# Mutating an antibody Fv against a Deinococcus DUF2283 protein

Target, a DUF2283 domain-containing protein from an unclassified Deinococcus (residues unprefixed): MEIRIDEQANAAYIRLASGKVHETRTVGEFHVDYARSGKVLGIEILGLRQYLEKHGSIKIPPRLLQQANAA

Starting Fv (heavy chain H: and light chain L:, each numbered sequentially): VH: QVQLVESGGGVVQPGRSLRLSCAASGFYFLAYSMHWVRQAPGKGLEWVAVMSSNGSSADYVDSVKGRFTISRDNSKNTLYLQMNRLRAEDTAVYYCARSPSFTIERDGKPYTYSMDVWGQGTTVTVSS VL: DIQMTQSPSSLSASVGDRVTITCRASQGISNYLGWYQQKPGKAPKRLIYAASRLSSGVPSRFSGSGSGTEFTLTISSVQPEDFVTYYCLQYYSSPRTFGGGTKVEIK

In silico complex, binder last:
Amino acid sequence: MEIRIDEQANAAYIRLASGKVHETRTVGEFHVDYARSGKVLGIEILGLRQYLEKHGSIKIPPRLLQQANAA
Amino acid sequence: QVQLVESGGGVVQPGRSLRLSCAASGFYFLAYSMHWVRQAPGKGLEWVAVMSSNGSSADYVDSVKGRFTISRDNSKNTLYLQMNRLRAEDTAVYYCARSPSFTIERDGKPYTYSMDVWGQGTTVTVSS
Amino acid sequence: DIQMTQSPSSLSASVGDRVTITCRASQGISNYLGWYQQKPGKAPKRLIYAASRLSSGVPSRFSGSGSGTEFTLTISSVQPEDFVTYYCLQYYSSPRTFGGGTKVEIK
């Protein structure tokens, strides 16, 4: 799991698994990258400052972690 | 360059107060939970406290609850530890450290990532 | 609170030896286990997180294994700079707790 924080872009990306991105879907406040198999590859947060001020942390639903670990 | 610099340590008598500061630079401070960890002379590491990225929540080791207050000022990229009613057993090097601010929402557990960058510490000595 | 029992408290080794350090958690902590190295007079440095993941810039001679309650740090071929102290940390629950430390000494 790698976390990349880009203050200037006001975004964060969490890489959960390696693979080629097939599609991206919005899940709640997240933009989730999926492989063709349906495996979660990564999670993008846009509007990071606003998110962190509201939530106090990046709150990852356990189901997304399970879908990244299904390899 | 990611950097954490602690200050405010000193020699004080039991019952007195000190306020520690930790100046952060080279990274997006709001994106991190911040911690204090201490080490008594010749002893191991003891986690002391955590402050959430937006300053809204804190937790402490039991031995300091009610005496220590962790806080942060995100406009100054600075973490604080107010230490009241100091005891001899609080004598230690105090480190600040960061951890990426993310949690698993199931079970309400906010600690899903370890501390990756530490300061060099500031020394607090409590003696009569 | 989760207690971390680290063993041994000290060990002696020669350059090139394989060194193994163990931490045992008083309850299951999944893979929320880190390993830290501390040189005298210096702040701790993270070696391993998530039980087995190597931190950036850490030499590949360091490896971690385990899950649940039992965890191991291995140094495959100990080097002169590795004769320092090591700590495990559980970050599964608050308060976070360290093991008691292992001092690795030159024989």

Every structure, and every gain, loss or lack of change in binding, was a computational estimate rather than a measurement.

Mutant 1. H:R106D was predicted to make the binder less potent than the starting sequence. The arginine, in CDR-H3, had made no lasting contact with the target. The aspartate lay against P62, and H:Y113 gained a hydrogen bond to the M1 backbone. These added contacts did not explain the loss.

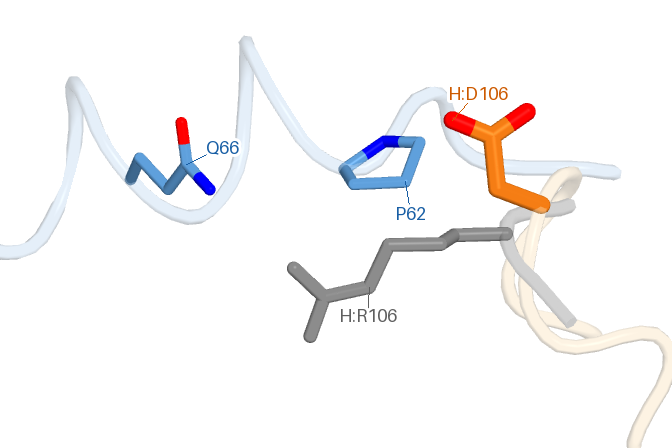
H:R106D near target P62 and Q66, with the old side chain gray, the new one orange and target residues blue. Here and below, any dashes link polar atoms that lie close in one sampled model; only those that persist from model to model count as bonds in the text.

Mutant 2. For H:K109E, the computed result was tighter binding. Neither side chain at this CDR-H3 position touched the target consistently, so the charge reversal may have acted through long-range electrostatics or the shape of the loop. The mutant became the parent sequence.

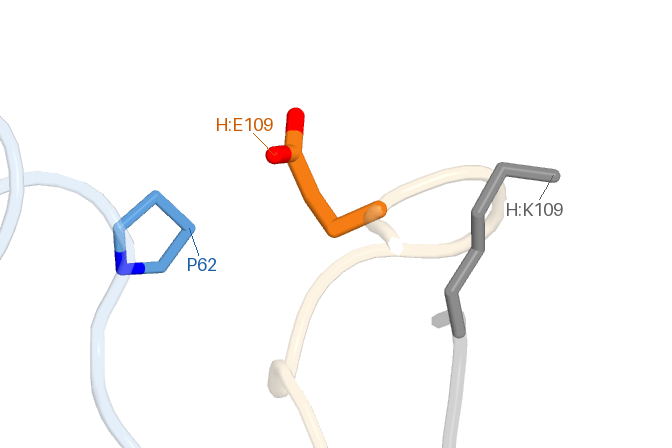
H:K109E near target P62, with the old binder laid onto the new pose.

Mutant 3. H:N54F + H:P100Y + H:T103D had a far looser predicted grip than the parent sequence. In CDR-H2, H:N54 had donated a hydrogen bond to the E53 backbone. In CDR-H3, H:P100 had rested on I3, while H:T103 had bonded to S57 and paired its main chain with I58 and I60. The mutant could not be placed reliably on the target, and no single mutation could be blamed.

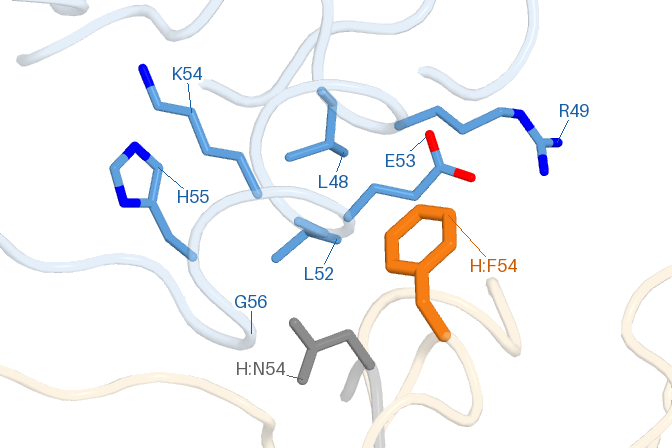
H:N54F beside target L52, E53 and G56.

Mutant 4. H:L30M brought a large predicted loss in complex formation. The CDR-H1 leucine had lain against R49 and L52. Methionine kept both and reached E53, but the main-chain hydrogen bond between H:S53 and G56 disappeared. The longer, more flexible side chain may have disturbed the seating of neighboring CDR-H2.

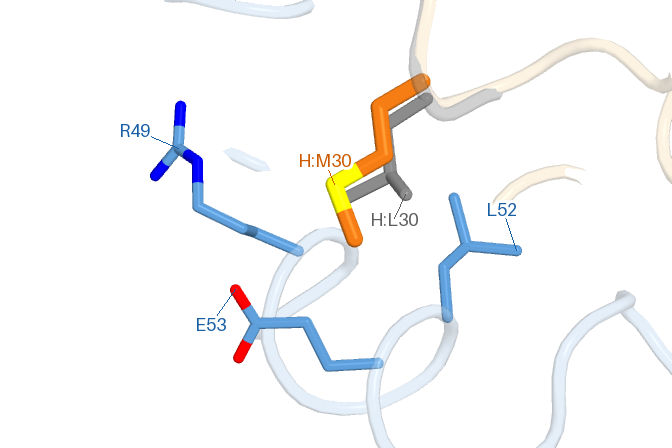
H:L30M beside target R49, L52 and E53.

Mutant 5. With H:R106K, the binder was expected to underperform the parent sequence. Lysine preserved the positive charge and settled against P62, which arginine had only grazed. As in mutant 1, closer contact with this proline brought no benefit, and the cause of the decline was unclear.

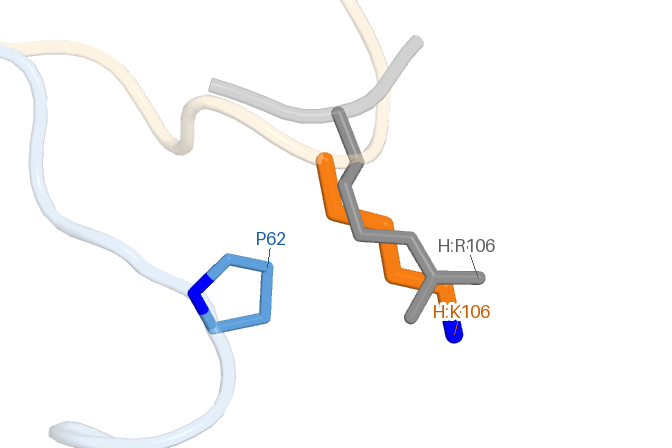
H:R106K beside target P62.

Mutant 6. H:N54D + H:R106I + H:Y113F was predicted to render the binder far less potent, and it shifted the pose. H:D54, lacking asparagine's amide donor, lost the bond to E53 and left the target surface. H:I106 met M1 and L65 instead of P62, while H:F113 in CDR-H3 kept I3 but lost M1. The new hydrophobic contacts evidently did not compensate for the other changes.

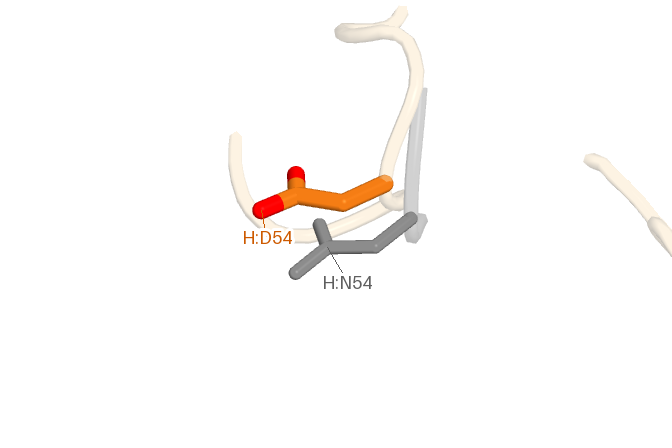
H:N54D, with the old binder laid onto the new pose and no target residue close enough to draw.

Mutant 7. The calculation for H:E105Y gave much weaker binding. The glutamate had lain along K59 and formed a main-chain hydrogen bond with I60; with tyrosine, no dependable pose emerged. Tyrosine could in principle make the same bond, so its bulk, or the loss of negative charge beside the lysine, was the likelier problem.

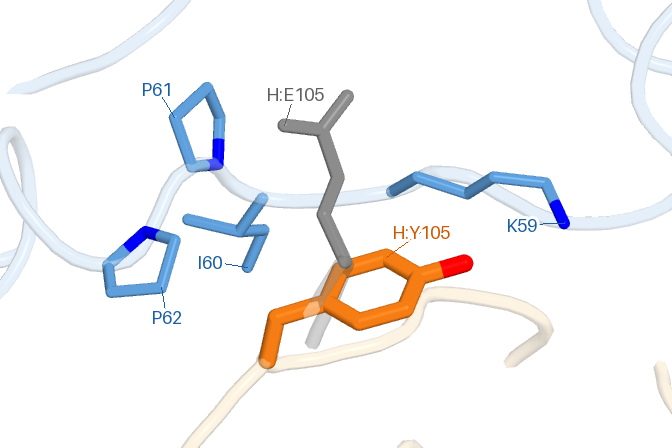
H:E105Y laid onto the parent's pose, near target K59, I60, P61 and P62.

Mutant 8. The modelled grip of H:Y113G was looser than that of the parent sequence. The tyrosine had covered M1 and I3, and glycine touched neither. Removing the ring probably uncovered this hydrophobic patch and may also have made CDR-H3 more flexible.

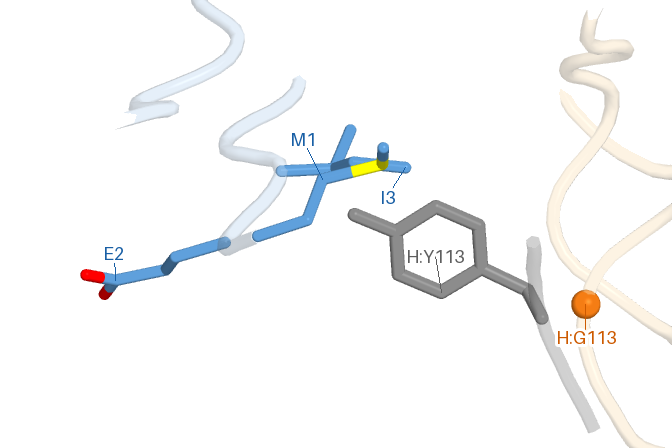
H:Y113G near target M1, E2 and I3.

Mutant 9. H:N54D + H:R106D produced a predicted gain in complex formation. H:D54 gave up the bond to E53 and only skimmed G56, S57 and K59, while H:D106 brushed P62 as arginine had. H:S53 lost its bonds to G56, and H:L30 traded R49 for G56. H:Y28 gained contact with L52 and a hydrogen bond from its backbone to E7. Both mutations had appeared in weaker mutants, so the benefit seemed to depend on context, perhaps through this reseating of CDR-H1. The pair joined H:K109E in the parent sequence.

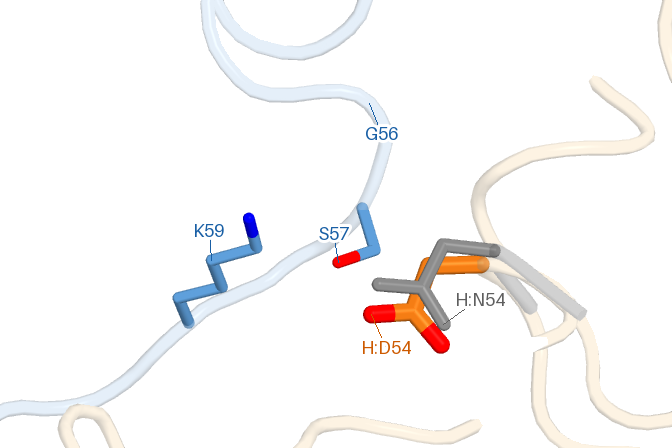
H:N54D near target G56, S57 and K59, with the old binder laid onto the new pose.

Mutant 10. H:D54L + L:Y49K was computed to fall far short of the parent sequence, with no trustworthy pose. H:D54 had lightly touched G56, S57 and K59, and the framework residue L:Y49 had just reached E2. Such faint contacts explained little. As in mutant 3, a hydrophobic residue at H:54 accompanied a large loss, but it was not tested alone.

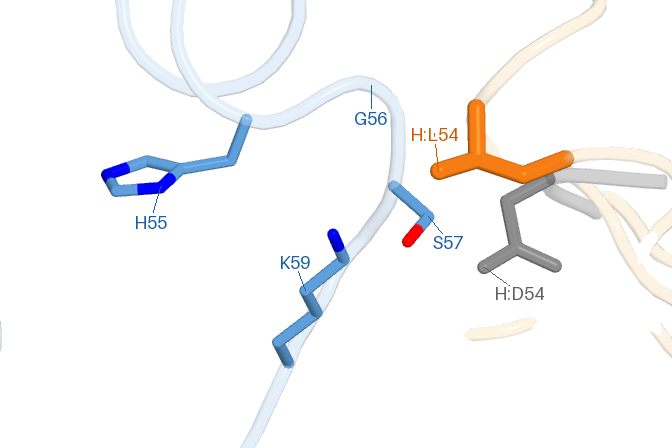
H:D54L laid onto the parent's pose, near target G56, S57 and K59.

Mutant 11. H:F102P was predicted to leave the binder far less potent, and the complex could no longer be modelled with confidence. The CDR-H3 phenylalanine had nestled among M1, I3, I14, I58, I60 and L65, apparently as a hydrophobic anchor. Proline was too small to fill that space and may also have distorted the adjacent main-chain pairing.

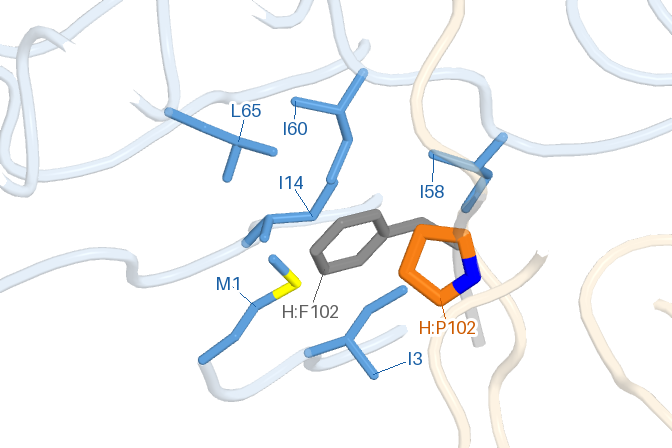
H:F102P among target M1, I3, I14, I58, I60 and L65.

Mutant 12. For H:T103Q + H:Y111A + L:Y49L, computed binding was much weaker. H:Q103 retained the main-chain bonds to I58 and I60 and added contact with K59. However, H:A111 in CDR-H3 no longer reached M1, nor L:L49 E2. Elsewhere, H:L30 lost G56, H:A31 lost I5 and H:F102 lost I14. New hydrogen bonds from H:S53 and H:Y113 to the target backbone apparently could not offset the poorer packing.

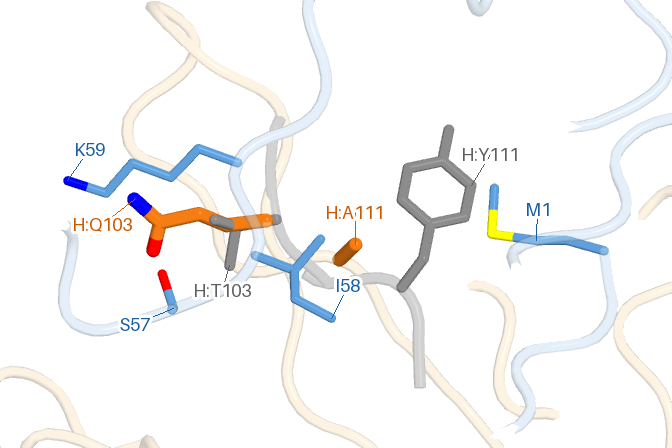
H:T103Q and H:Y111A with target M1, S57, I58 and K59.

Mutant 13. H:L30S + L:Y32W + L:R53Y held the target more loosely in the prediction. H:S30 exchanged leucine's packing against L52 and G56 for a hydrogen bond to the G56 backbone, and H:A31 lost I5. In CDR-L1, L:W32 made fuller contact with M1 than tyrosine had. In CDR-L2, L:Y53 gave up arginine's salt bridge to E2, although it also removed a like charge near R15. The lost packing and salt bridge plausibly outweighed the gains.

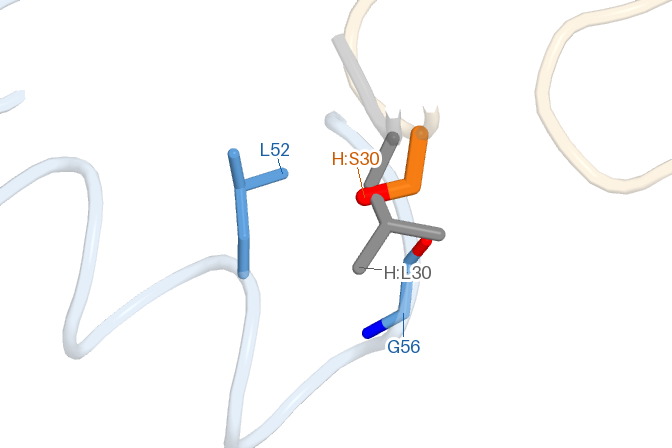
H:L30S beside target L52 and G56.

Mutant 14. The predicted consequence of H:T103I was a gain in complex formation. Isoleucine made the same main-chain bonds to I58 and I60 as threonine, whose early bond to S57 had already gone. Both residues are β-branched and suit an extended strand, unlike the aspartate and glutamine tried earlier. Isoleucine may have steadied that strand further, though no new contact showed why. It was carried into the parent sequence.

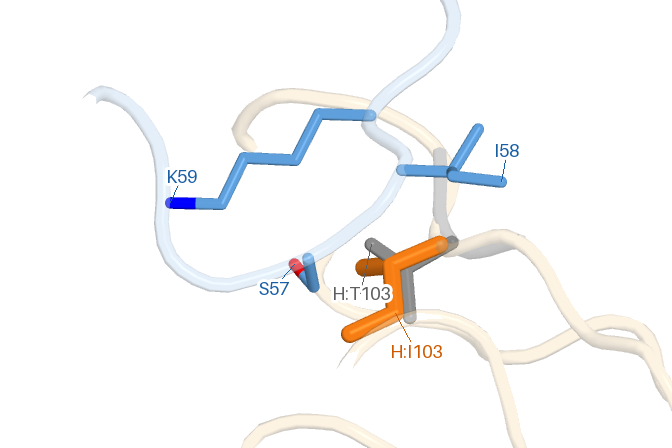
H:T103I beside target S57, I58 and K59.

Mutant 15. H:L30W + H:Y32R + H:I104M was expected to perform far below the parent sequence and yielded no reliable pose. In CDR-H1, H:L30 had rested on L52 and G56, and H:Y32 on I5; in CDR-H3, H:I104 had met P62 and L65. Added bulk, a charge beside I5 or the loss of β-branching could each have spoiled these largely nonpolar contacts.

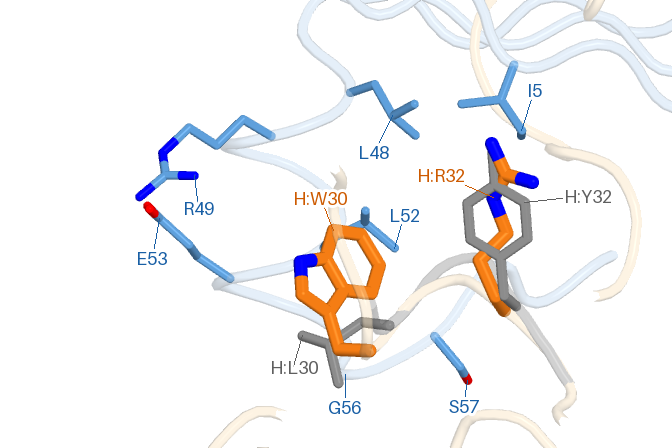
H:L30W and H:Y32R laid onto the parent's pose, near target I5, L52 and G56.

Mutant 16. L:P95R was predicted to leave the binder about as potent as the parent sequence. Neither residue at this CDR-L3 position engaged the target, which probably explained why so drastic a substitution was tolerated. It was not retained.

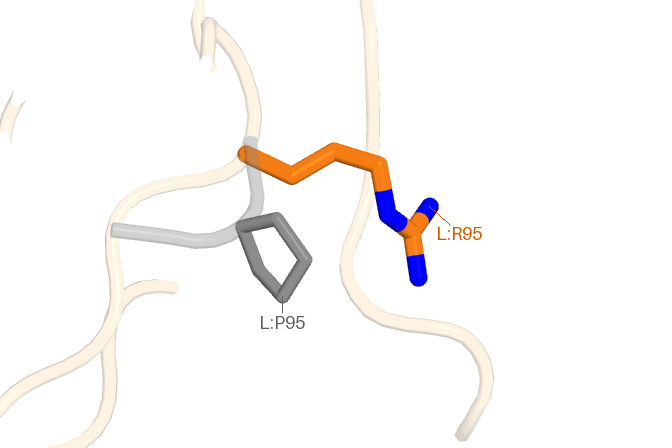
L:P95R, with no target residue close enough to draw.

Mutant 17. For H:S33A + H:S56R + H:Y111I, the computed result was tighter binding. H:33 in CDR-H1 and H:56 in CDR-H2 made no persistent target contact before or after. H:I111 kept the tyrosine's contact with M1, unlike the alanine of mutant 12, but relinquished I3. The contacts did not account for the gain or assign it to any one mutation. All three were kept.

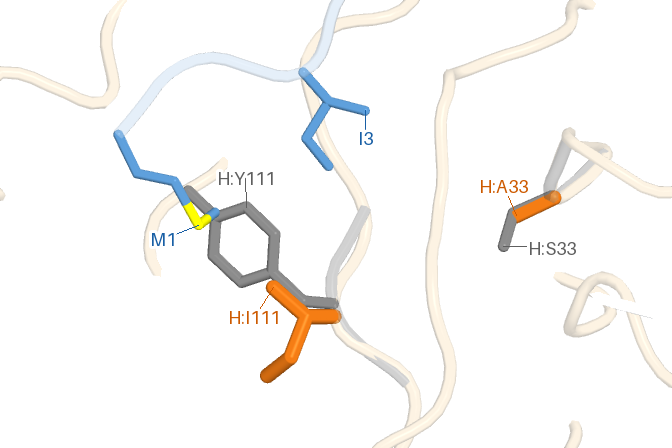
H:Y111I and H:S33A, shown with target M1 and I3.

Mutant 17 was the best design overall, with a confidently modelled interface and far better predicted binding than the starting sequence. It carried H:S33A + H:N54D + H:S56R + H:T103I + H:R106D + H:K109E + H:Y111I and an unchanged light chain.

Final sequence: VH: QVQLVESGGGVVQPGRSLRLSCAASGFYFLAYAMHWVRQAPGKGLEWVAVMSSDGRSADYVDSVKGRFTISRDNSKNTLYLQMNRLRAEDTAVYYCARSPSFIIEDDGEPITYSMDVWGQGTTVTVSS VL: DIQMTQSPSSLSASVGDRVTITCRASQGISNYLGWYQQKPGKAPKRLIYAASRLSSGVPSRFSGSGSGTEFTLTISSVQPEDFVTYYCLQYYSSPRTFGGGTKVEIK

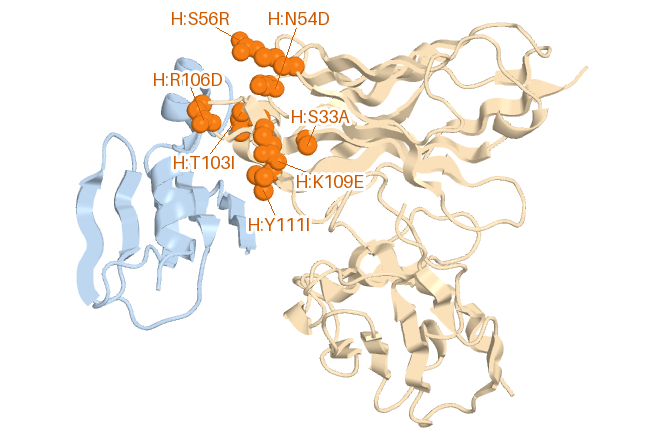
The final complex, with the target pale blue, the binder pale orange and side chains that differ from the start as orange spheres.

The predictions favored a binder that anchored CDR-H3 in the target's hydrophobic surface and paired with its backbone. That meant a large nonpolar ring at H:102, main-chain bonds from H:103 and H:105 to I58 and I60, and preferably isoleucine at H:103 and glutamate at H:105. Around this core, H:I104 covered P62 and L65, H:P100 covered I3 and I5, and H:I111 and H:Y113 covered the target's N-terminus.

In CDR-H1, the favored designs kept leucine at H:30 against L52 and G56, with H:A31 and H:Y32 on I5 and H:Y28 bonded to E7 and N10. The light chain addressed E2 through a hydrogen bond from L:Y49 and a salt bridge from L:R53. At the periphery, the predictions favored glutamate at H:109, and aspartates at H:54 and H:106 as a pair.

They disfavored proline at H:102, tyrosine at H:105, glycine at H:113 and methionine at H:30. Hydrophobic residues at H:54 and replacements of L:Y49 or L:R53 were also suspect, though tested only in combinations. Extra peripheral contacts were a poor guide to predicted affinity, and every improvement left the phenylalanine anchor and its neighboring main-chain bonds in place.